A phenylalanine on a beta strand is the landmark of this site on an IS200/IS605 family transposase from Anaplasmataceae. Its ring belongs to a hydrophobic patch, with charged loops and a helix nearby.

Target sequence: MDYKHSSHSTFDLKYHVVFCTKYRYRILTGEIAVRTREIIRETCVTNYVDIVSGNITPDHLHMLISMPPSIALSKLIQYIKGKSSRKLFQEFEQLKKRYWGQHLWARGYFAVTVGNVNSTDVQKYIEEQGVHHKHNNFNISEF

The binder is a nanobody, which starts as: QVQLQESGGGLVQPGGSLRLSCAASGTILNPLLTGWYRQAPGKERELVASIFLNGNTEYAESVEGRFTISRDNVKNTLYLQMNSLKPEDTAMYYCRDFMRDSWGQGTQVTVSS

The predicted pose of the binder on its target:
Amino acid sequence: MDYKHSSHSTFDLKYHVVFCTKYRYRILTGEIAVRTREIIRETCVTNYVDIVSGNITPDHLHMLISMPPSIALSKLIQYIKGKSSRKLFQEFEQLKKRYWGQHLWARGYFAVTVGNVNSTDVQKYIEEQGVHHKHNNFNISEF
Amino acid sequence: QVQLQESGGGLVQPGGSLRLSCAASGTILNPLLTGWYRQAPGKERELVASIFLNGNTEYAESVEGRFTISRDNVKNTLYLQMNSLKPEDTAMYYCRDFMRDSWGQGTQVTVSS
Repeated sequence: MDYKHSSHSTFDLKYHVVFCTKYRYRILTGEIAVRTREIIRETCVTNYVDIVSGNITPDHLHMLISMPPSIALSKLIQYIKGKSSRKLFQEFEQLKKRYWGQHLWARGYFAVTVGNVNSTDVQKYIEEQGVHHKHNNFNISEF
Repeated sequence: QVQLQESGGGLVQPGGSLRLSCAASGTILNPLLTGWYRQAPGKERELVASIFLNGNTEYAESVEGRFTISRDNVKNTLYLQMNSLKPEDTAMYYCRDFMRDSWGQGTQVTVSS
């Protein structure tokens, strides 16, 4: 298995990424969850990042993403957090008040690299989390 | 099924110290152990402390300066050093694996004279 091939067309960088709301307030529900998903999808498309699967829960989210080697994961997360924070505070006044218009997301994020052998298992895990929360959240398999 | 095991709780006098530990069972690979939570009787579970991959930490205002969160990446163990304990710190303390969105069973901390 040769997943370390440096030529651009055969190398697939996949990450399982997690980040959380500041204070773990359970705000990612309803319309806020929908908008968060839309903003993340748009940001990923703009940066040529494929979302393999994802799950938004009320206080954190999981994504399995496939990235081109030309963009750093930390930069993508910075774009996602910045854009989503700004737009969500503009669109949801009660959310803006709860955070005093600041720091929607906890600092930092969690990520592990995922090899091609592991990606199906990680994808199933993320999708199964969405199924357990289907009654309370939107279906996450549609990132 | 993933099992998280908190330990180190107990009965302690005000001003005392305790050190909590959280570990996953031996079959779990790469648990994401990032925070300690607590729940006092009749209250919601609340975040006490967090530690992130870059080493940054966050604390609830009520514990800042008294509690220190740390992680041993070799042992995959999360710690909470609790100093200068107060009666209002009495609660069941939990850790959480964010990769599996699972909780430990909790360890009771009771601060009483």

All structures and effects here come from computation, not from experiment. Residues are numbered sequentially along each chain, not by an antibody scheme. Mutations are always in the nanobody, whose binding loops are CDR1, CDR2 and CDR3. Each design is built on and compared with the current lead, initially the starting sequence.

## Design 1: Arg96→Asn

Arg96 in CDR3 forms a salt bridge with target Asp59. With asparagine there, the design ranks far lower. No reliable pose emerges, plausibly because a short, neutral side chain cannot replace the charge pair.

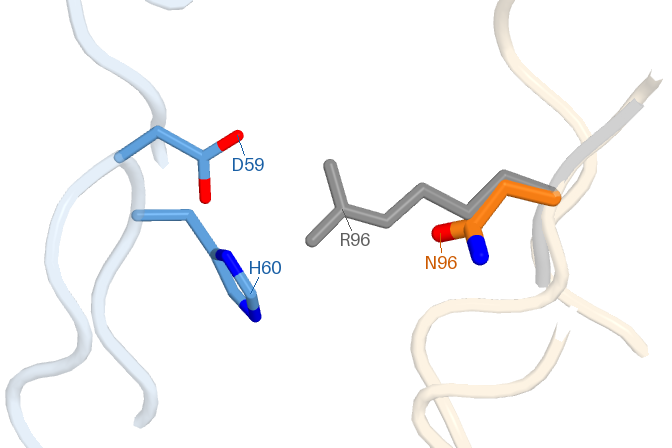
Arg96→Asn overlaid on the earlier pose near target Asp59 and His60, with the old side chain gray, the new one orange and target residues blue. Dashes in these pictures mark polar contacts in a single prediction; the text goes by what most predictions agree on, which may be fewer bonds.

## Design 2: Thr34→Ser and Met99→Glu

Thr34 in CDR1 rests against target Phe110, while Met99 in CDR3 touches target His16 and makes a backbone hydrogen bond to Tyr125. The pair underperforms in silico, and its placement is uncertain. Putting a charge near the hydrophobic patch may be costly, as may losing threonine's methyl group.

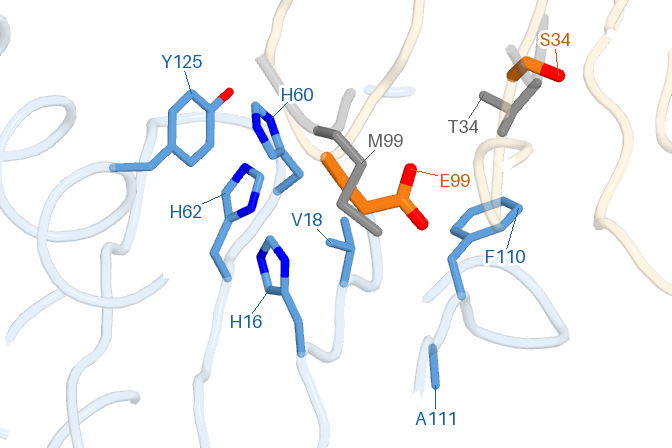
Thr34→Ser and Met99→Glu overlaid on the earlier pose, near target His16, Phe110 and Tyr125.

## Design 3: Asp101→Ser

Asp101 in CDR3 only grazes target His60, Tyr125 and Gln129. Serine is predicted to impair binding severely, leaving no dependable pose. Such light contacts do not explain the loss.

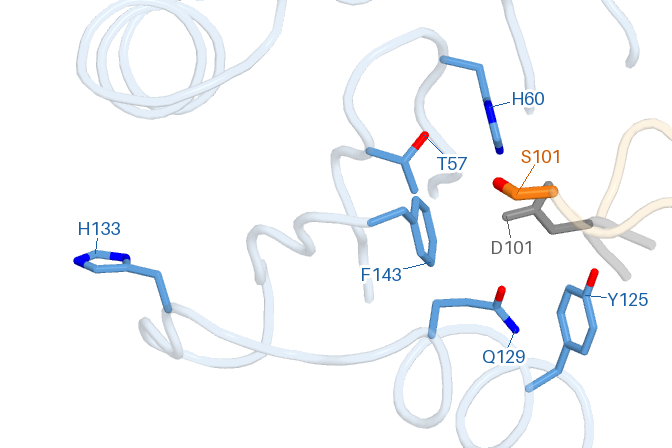
Asp101→Ser with target His60, Tyr125 and Gln129.

## Design 4: Phe52→Ile and Arg96→Ser

Phe52 in CDR2 lies against target Ala106, Arg107 and Phe110, and Arg96 pairs with target Asp59. This design ranks far lower and cannot be placed with confidence. The missing arginine could be enough, so isoleucine's share is unknown.

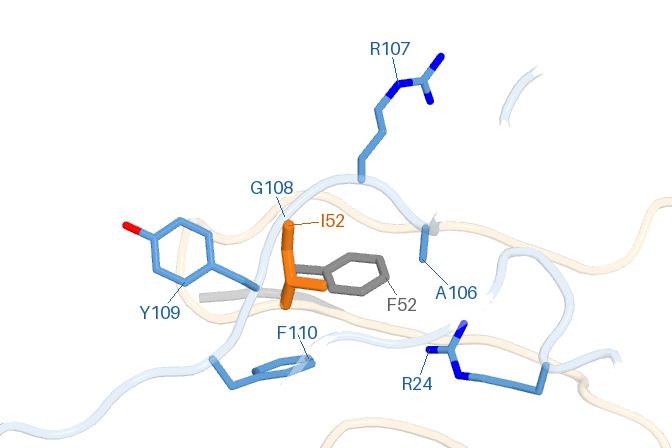
Phe52→Ile overlaid on the earlier pose, near target Ala106, Arg107 and Phe110.

## Design 5: Leu32→Ile and Phe98→Ile

Leu32 in CDR1 touches target Val18 and Phe110. Phe98 in CDR3 meets target Cys20 and His60, with a backbone hydrogen bond to His62. The design outperforms the start in silico and becomes the current lead.

Ile32 keeps target Phe110, while Ile98 spans target Val18, Cys20, His60 and Phe110. The nanobody's Met99 also gains Val18 and Phe110. The loops may fit the patch more closely, though neither mutation can be credited alone.

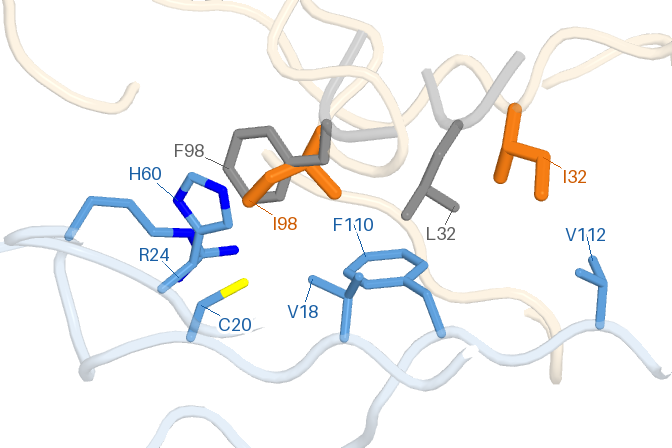
Leu32→Ile and Phe98→Ile with target Val18, Cys20, His60 and Phe110.

## Design 6: Ile98→Val and Arg100→Phe

Ile98 covers the hydrophobic patch, and nearby Arg100 makes a backbone hydrogen bond to target Tyr125. Changing both ranks far lower, with no trustworthy pose. Reduced packing or the loss of arginine's charge could be responsible.

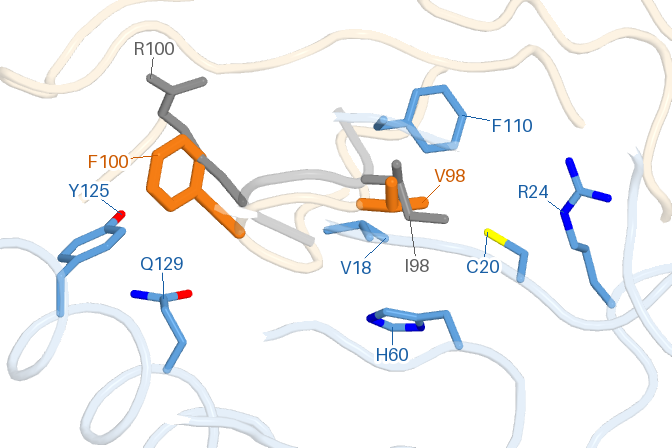
Ile98→Val and Arg100→Phe with target Val18, His60 and Tyr125.

## Design 7: Asp101→Glu

Asp101, still just brushing target His60, Tyr125 and Gln129, grows by one carbon. The ranking is essentially unchanged, and the current lead stays. Glu101 hydrogen bonds to target His60 and His62 and leans on Tyr125, but the nanobody's salt bridges to Lys22 and Asp59 disappear. Gains and losses may cancel.

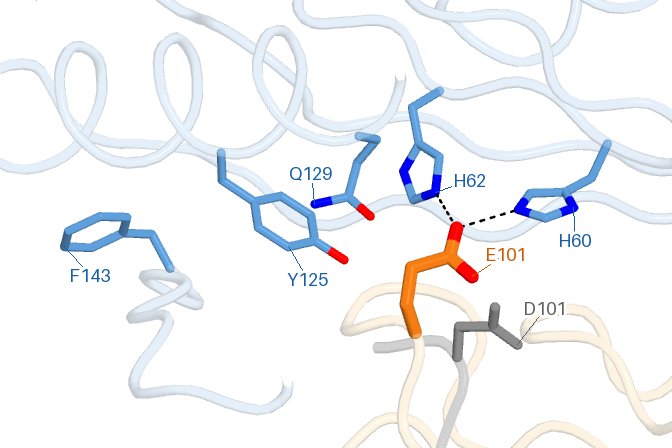
Asp101→Glu with target His60, His62 and Tyr125.

## Design 8: Leu53→Trp and Arg96→His

Leu53 in CDR2 sits on target Phe110, and Arg96 bridges to target Asp59. The combination underperforms badly in silico and finds no convincing pose. Histidine, short and mostly neutral, probably replaces arginine poorly, and tryptophan may add crowding.

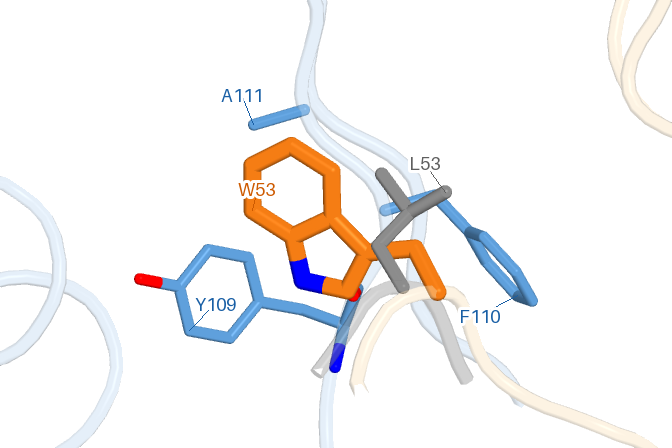
Leu53→Trp with target Tyr109, Phe110 and Ala111.

## Design 9: Arg96→Lys and Asp101→Tyr

Here the partner of target Asp59 stays positive, while the lightly engaged Asp101 turns aromatic. Predicted binding is greatly impaired, and the pose is unresolved. Lysine may lack the necessary reach or geometry, but removing the acid at 101 was already costly alone.

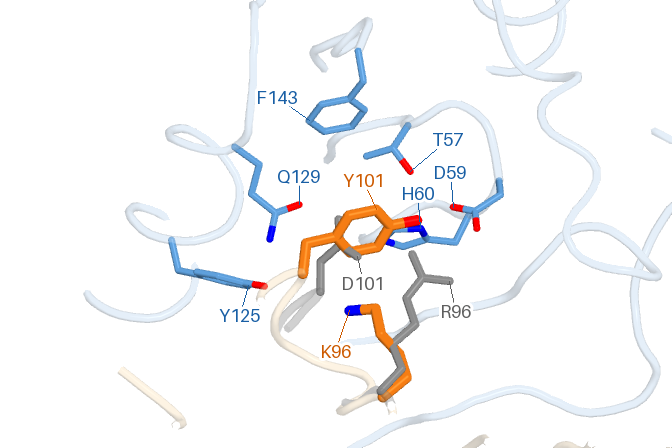
Arg96→Lys and Asp101→Tyr overlaid on the earlier pose, near target Asp59, His60 and Tyr125.

## Design 10: Glu58→Asp

In the current lead, Glu58 in CDR2 forms salt bridges with target Lys22 and Arg24, touches Ala106 and hydrogen bonds to the Arg107 backbone. The shorter acid ranks higher and is carried forward.

Asp58 keeps both bridges, and the pose shifts. The nanobody's Ile32 now reaches target Tyr125 and its Leu33 meets Cys20, although its Arg96 nears the like-charged target Arg26. The gain may come from this reseating.

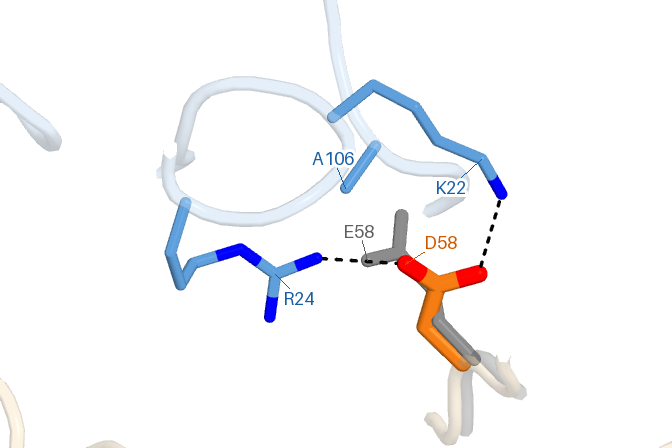
Glu58→Asp near target Lys22, Arg24 and Ala106, with the old binder overlaid on the new pose.

## Design 11: Phe52→Ile

Phe52 now nestles against target Val18, Tyr109 and Phe110. Isoleucine, on its own this time, ranks far lower. It keeps the two aromatic neighbors but loses Val18, suggesting that the ring's reach and flat shape matter.

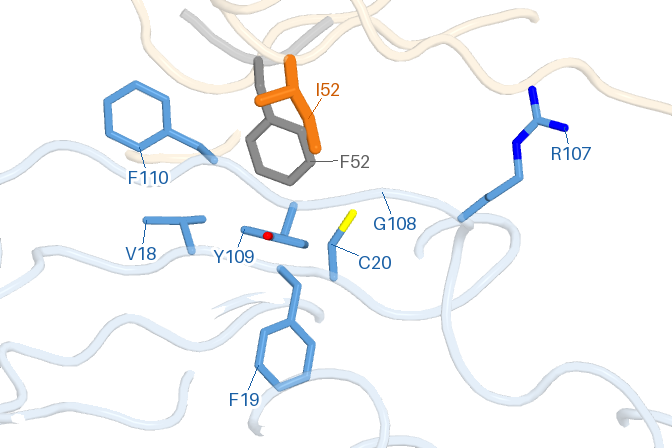
Phe52→Ile with target Val18, Tyr109 and Phe110.

## Design 12: Ile32→Tyr and Asp97→Gln

Ile32 fits among target Val18, Phe110, Tyr125 and Ile126, and Asp97 in CDR3 hydrogen bonds to that tyrosine. These mutations are predicted to impair binding sharply. No clear pose remains, perhaps because a ring overfills the space or glutamine disrupts the hydrogen bond.

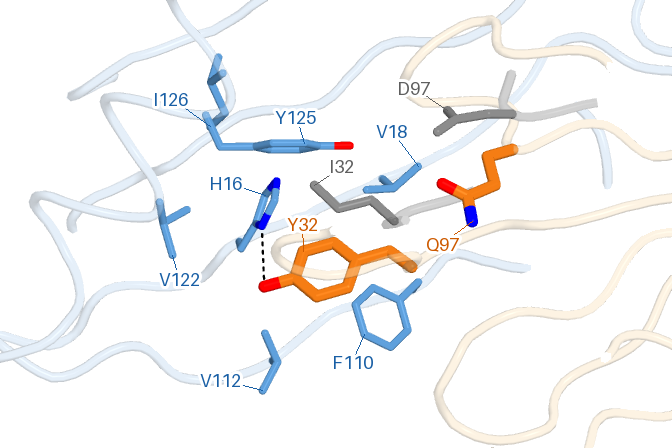
Ile32→Tyr and Asp97→Gln with target Val18, Phe110, Tyr125 and Ile126.

## Design 13: Asn56→Leu and Ile98→Val

Asn56 in CDR2 hydrogen bonds to the backbone of target Tyr109, and Ile98 now lies against target Arg24. The pair outperforms the current lead in silico and takes its place.

Leu56 settles on target Gly108 and Val98 on target His60, while the bridge to Lys22 is lost. Better packing at either spot may outweigh the lost polar contacts. Valine also appeared in design 6, but with another partner mutation and before the pose shifted.

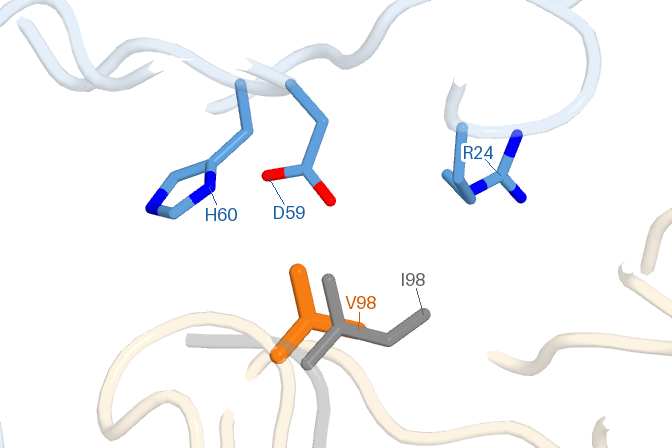
Ile98→Val with target Arg24, Asp59 and His60.

## Design 14: Ile32→Leu and Asp58→Arg

Ile32 touches both the target's patch and its helix, now including Val122, and Asp58 pairs with target Arg24. The result ranks far lower and lacks a reliable pose. Repulsion between arginines is a likely cause, though leucine's shape may contribute.

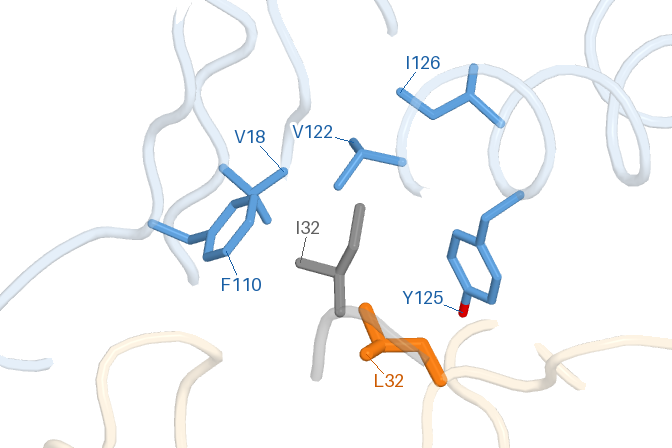
Ile32→Leu overlaid on the earlier pose, near target Phe110, Val122 and Tyr125.

## Design 15: Pro31→Thr and Asn54→Lys

Pro31 in CDR1 leans on target Tyr125, and Asn54 in CDR2 on target Phe110. The design underperforms in silico. Thr31 merely skims target Asp121, Lys54 finds no lasting partner, and the nanobody's Asp97 loses its hydrogen bond. Looser contact with both rings may explain the drop.

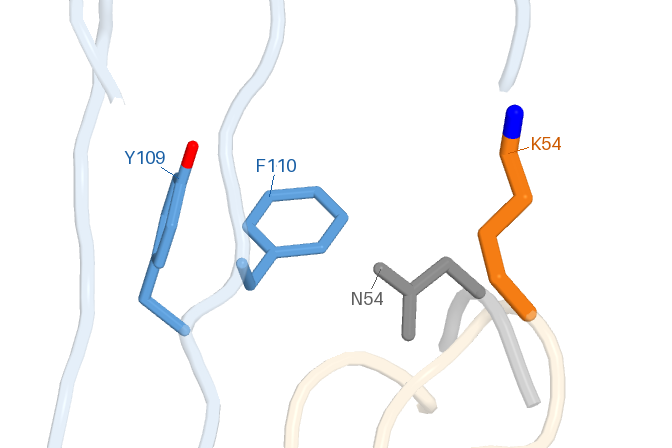
Asn54→Lys with target Tyr109 and Phe110.

## Design 16: Met99→Val

Met99 stretches across target Val18, His60 and Tyr125. Valine is predicted to impair binding. It retains only Tyr125, apparently too short to reach the others.

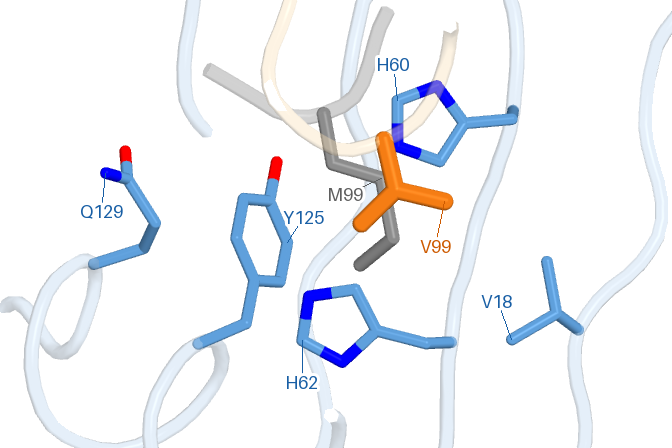
Met99→Val with target Val18, His60 and Tyr125.

## Design 17: Asn30→Ser and Val98→Phe

Asn30 in CDR1 hardly meets target Tyr125, while Val98 rests on target His60. This design ranks far lower. Ser30 has no steady contact, and Phe98 lies on target Arg24, which loses its contact with the nanobody's Tyr37. The restored ring may be too bulky for this pose, although its effect is not isolated.

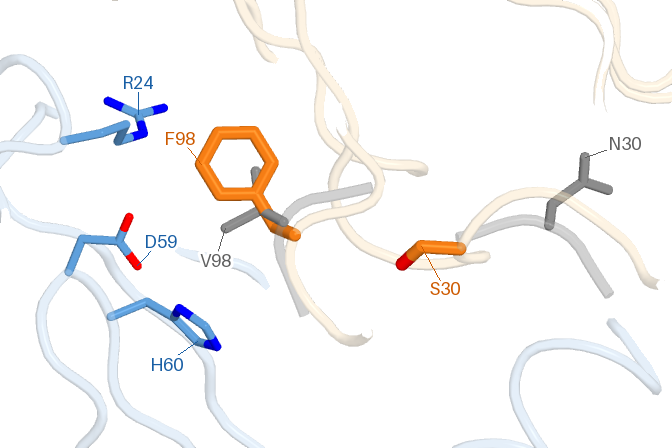
Asn30→Ser and Val98→Phe with target Arg24, Asp59 and His60.

## Design 18: Asp58→Glu and Met99→Leu

Asp58 holds target Arg24, and Met99 spans target Val18, His60 and Tyr125. Together, these conservative mutations underperform by a wide margin in silico.

The pose shifts, with Glu58 bridging to target Lys22 and Arg107 and Leu99 touching target His16. The nanobody's Ile32 loses Val18 and Val122. This looks like a partial reversal of design 10, though either mutation could contribute.

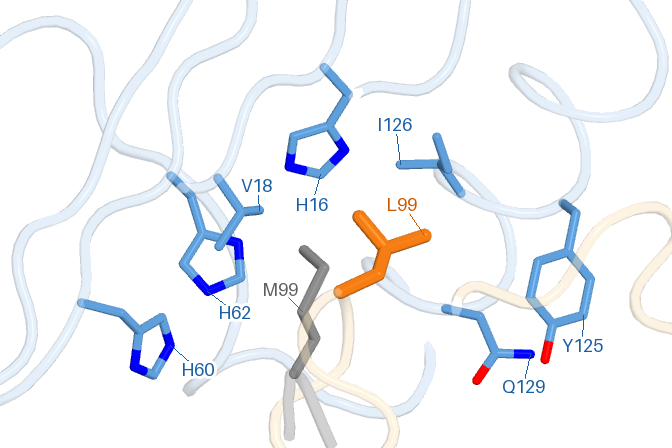
Met99→Leu with target His16, Val18, His60 and Tyr125.

## What this target wants

Design 13 is the best overall and ranks far higher than the start, with a confidently predicted interface. It carries Leu32→Ile, Asn56→Leu, Glu58→Asp and Phe98→Val, the last by way of isoleucine.

Final sequence: QVQLQESGGGLVQPGGSLRLSCAASGTILNPILTGWYRQAPGKERELVASIFLNGLTDYAESVEGRFTISRDNVKNTLYLQMNSLKPEDTAMYYCRDVMRDSWGQGTQVTVSS

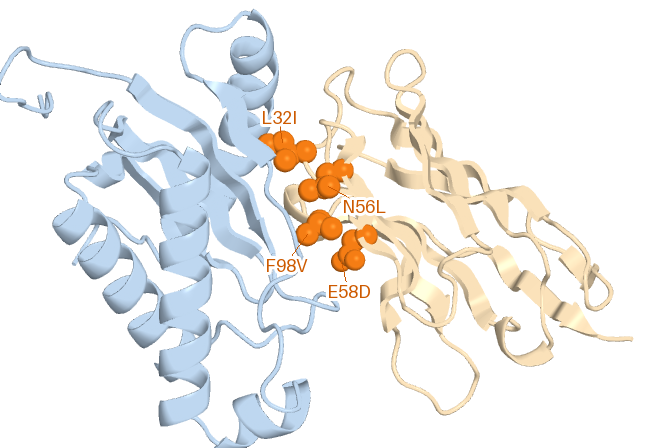
The final complex, with the target pale blue, the nanobody pale orange and side chains that differ from the start as orange spheres.

The predictions favor close hydrophobic cover over target Val18, Phe110 and Tyr125. On the nanobody, that means an aromatic ring at 52 and a long, flexible methionine at 99. Isoleucine at 32, leucine at 56 and a compact branched residue at 98 also fit, though that evidence comes from paired mutations.

Around this core, they favor complementary charges: a short acid at 58 for target Arg24, arginine at 96 for target Asp59, and an acid at 101, which ends up paired with target Arg26. Along the target's helix, the final model has the nanobody's Asp97 hydrogen bonding to Tyr125 and its Arg100 bridging to Glu128. The changes to avoid are removing or reversing these charges, shortening 52 or 99, and probably placing large rings at 32 or 98.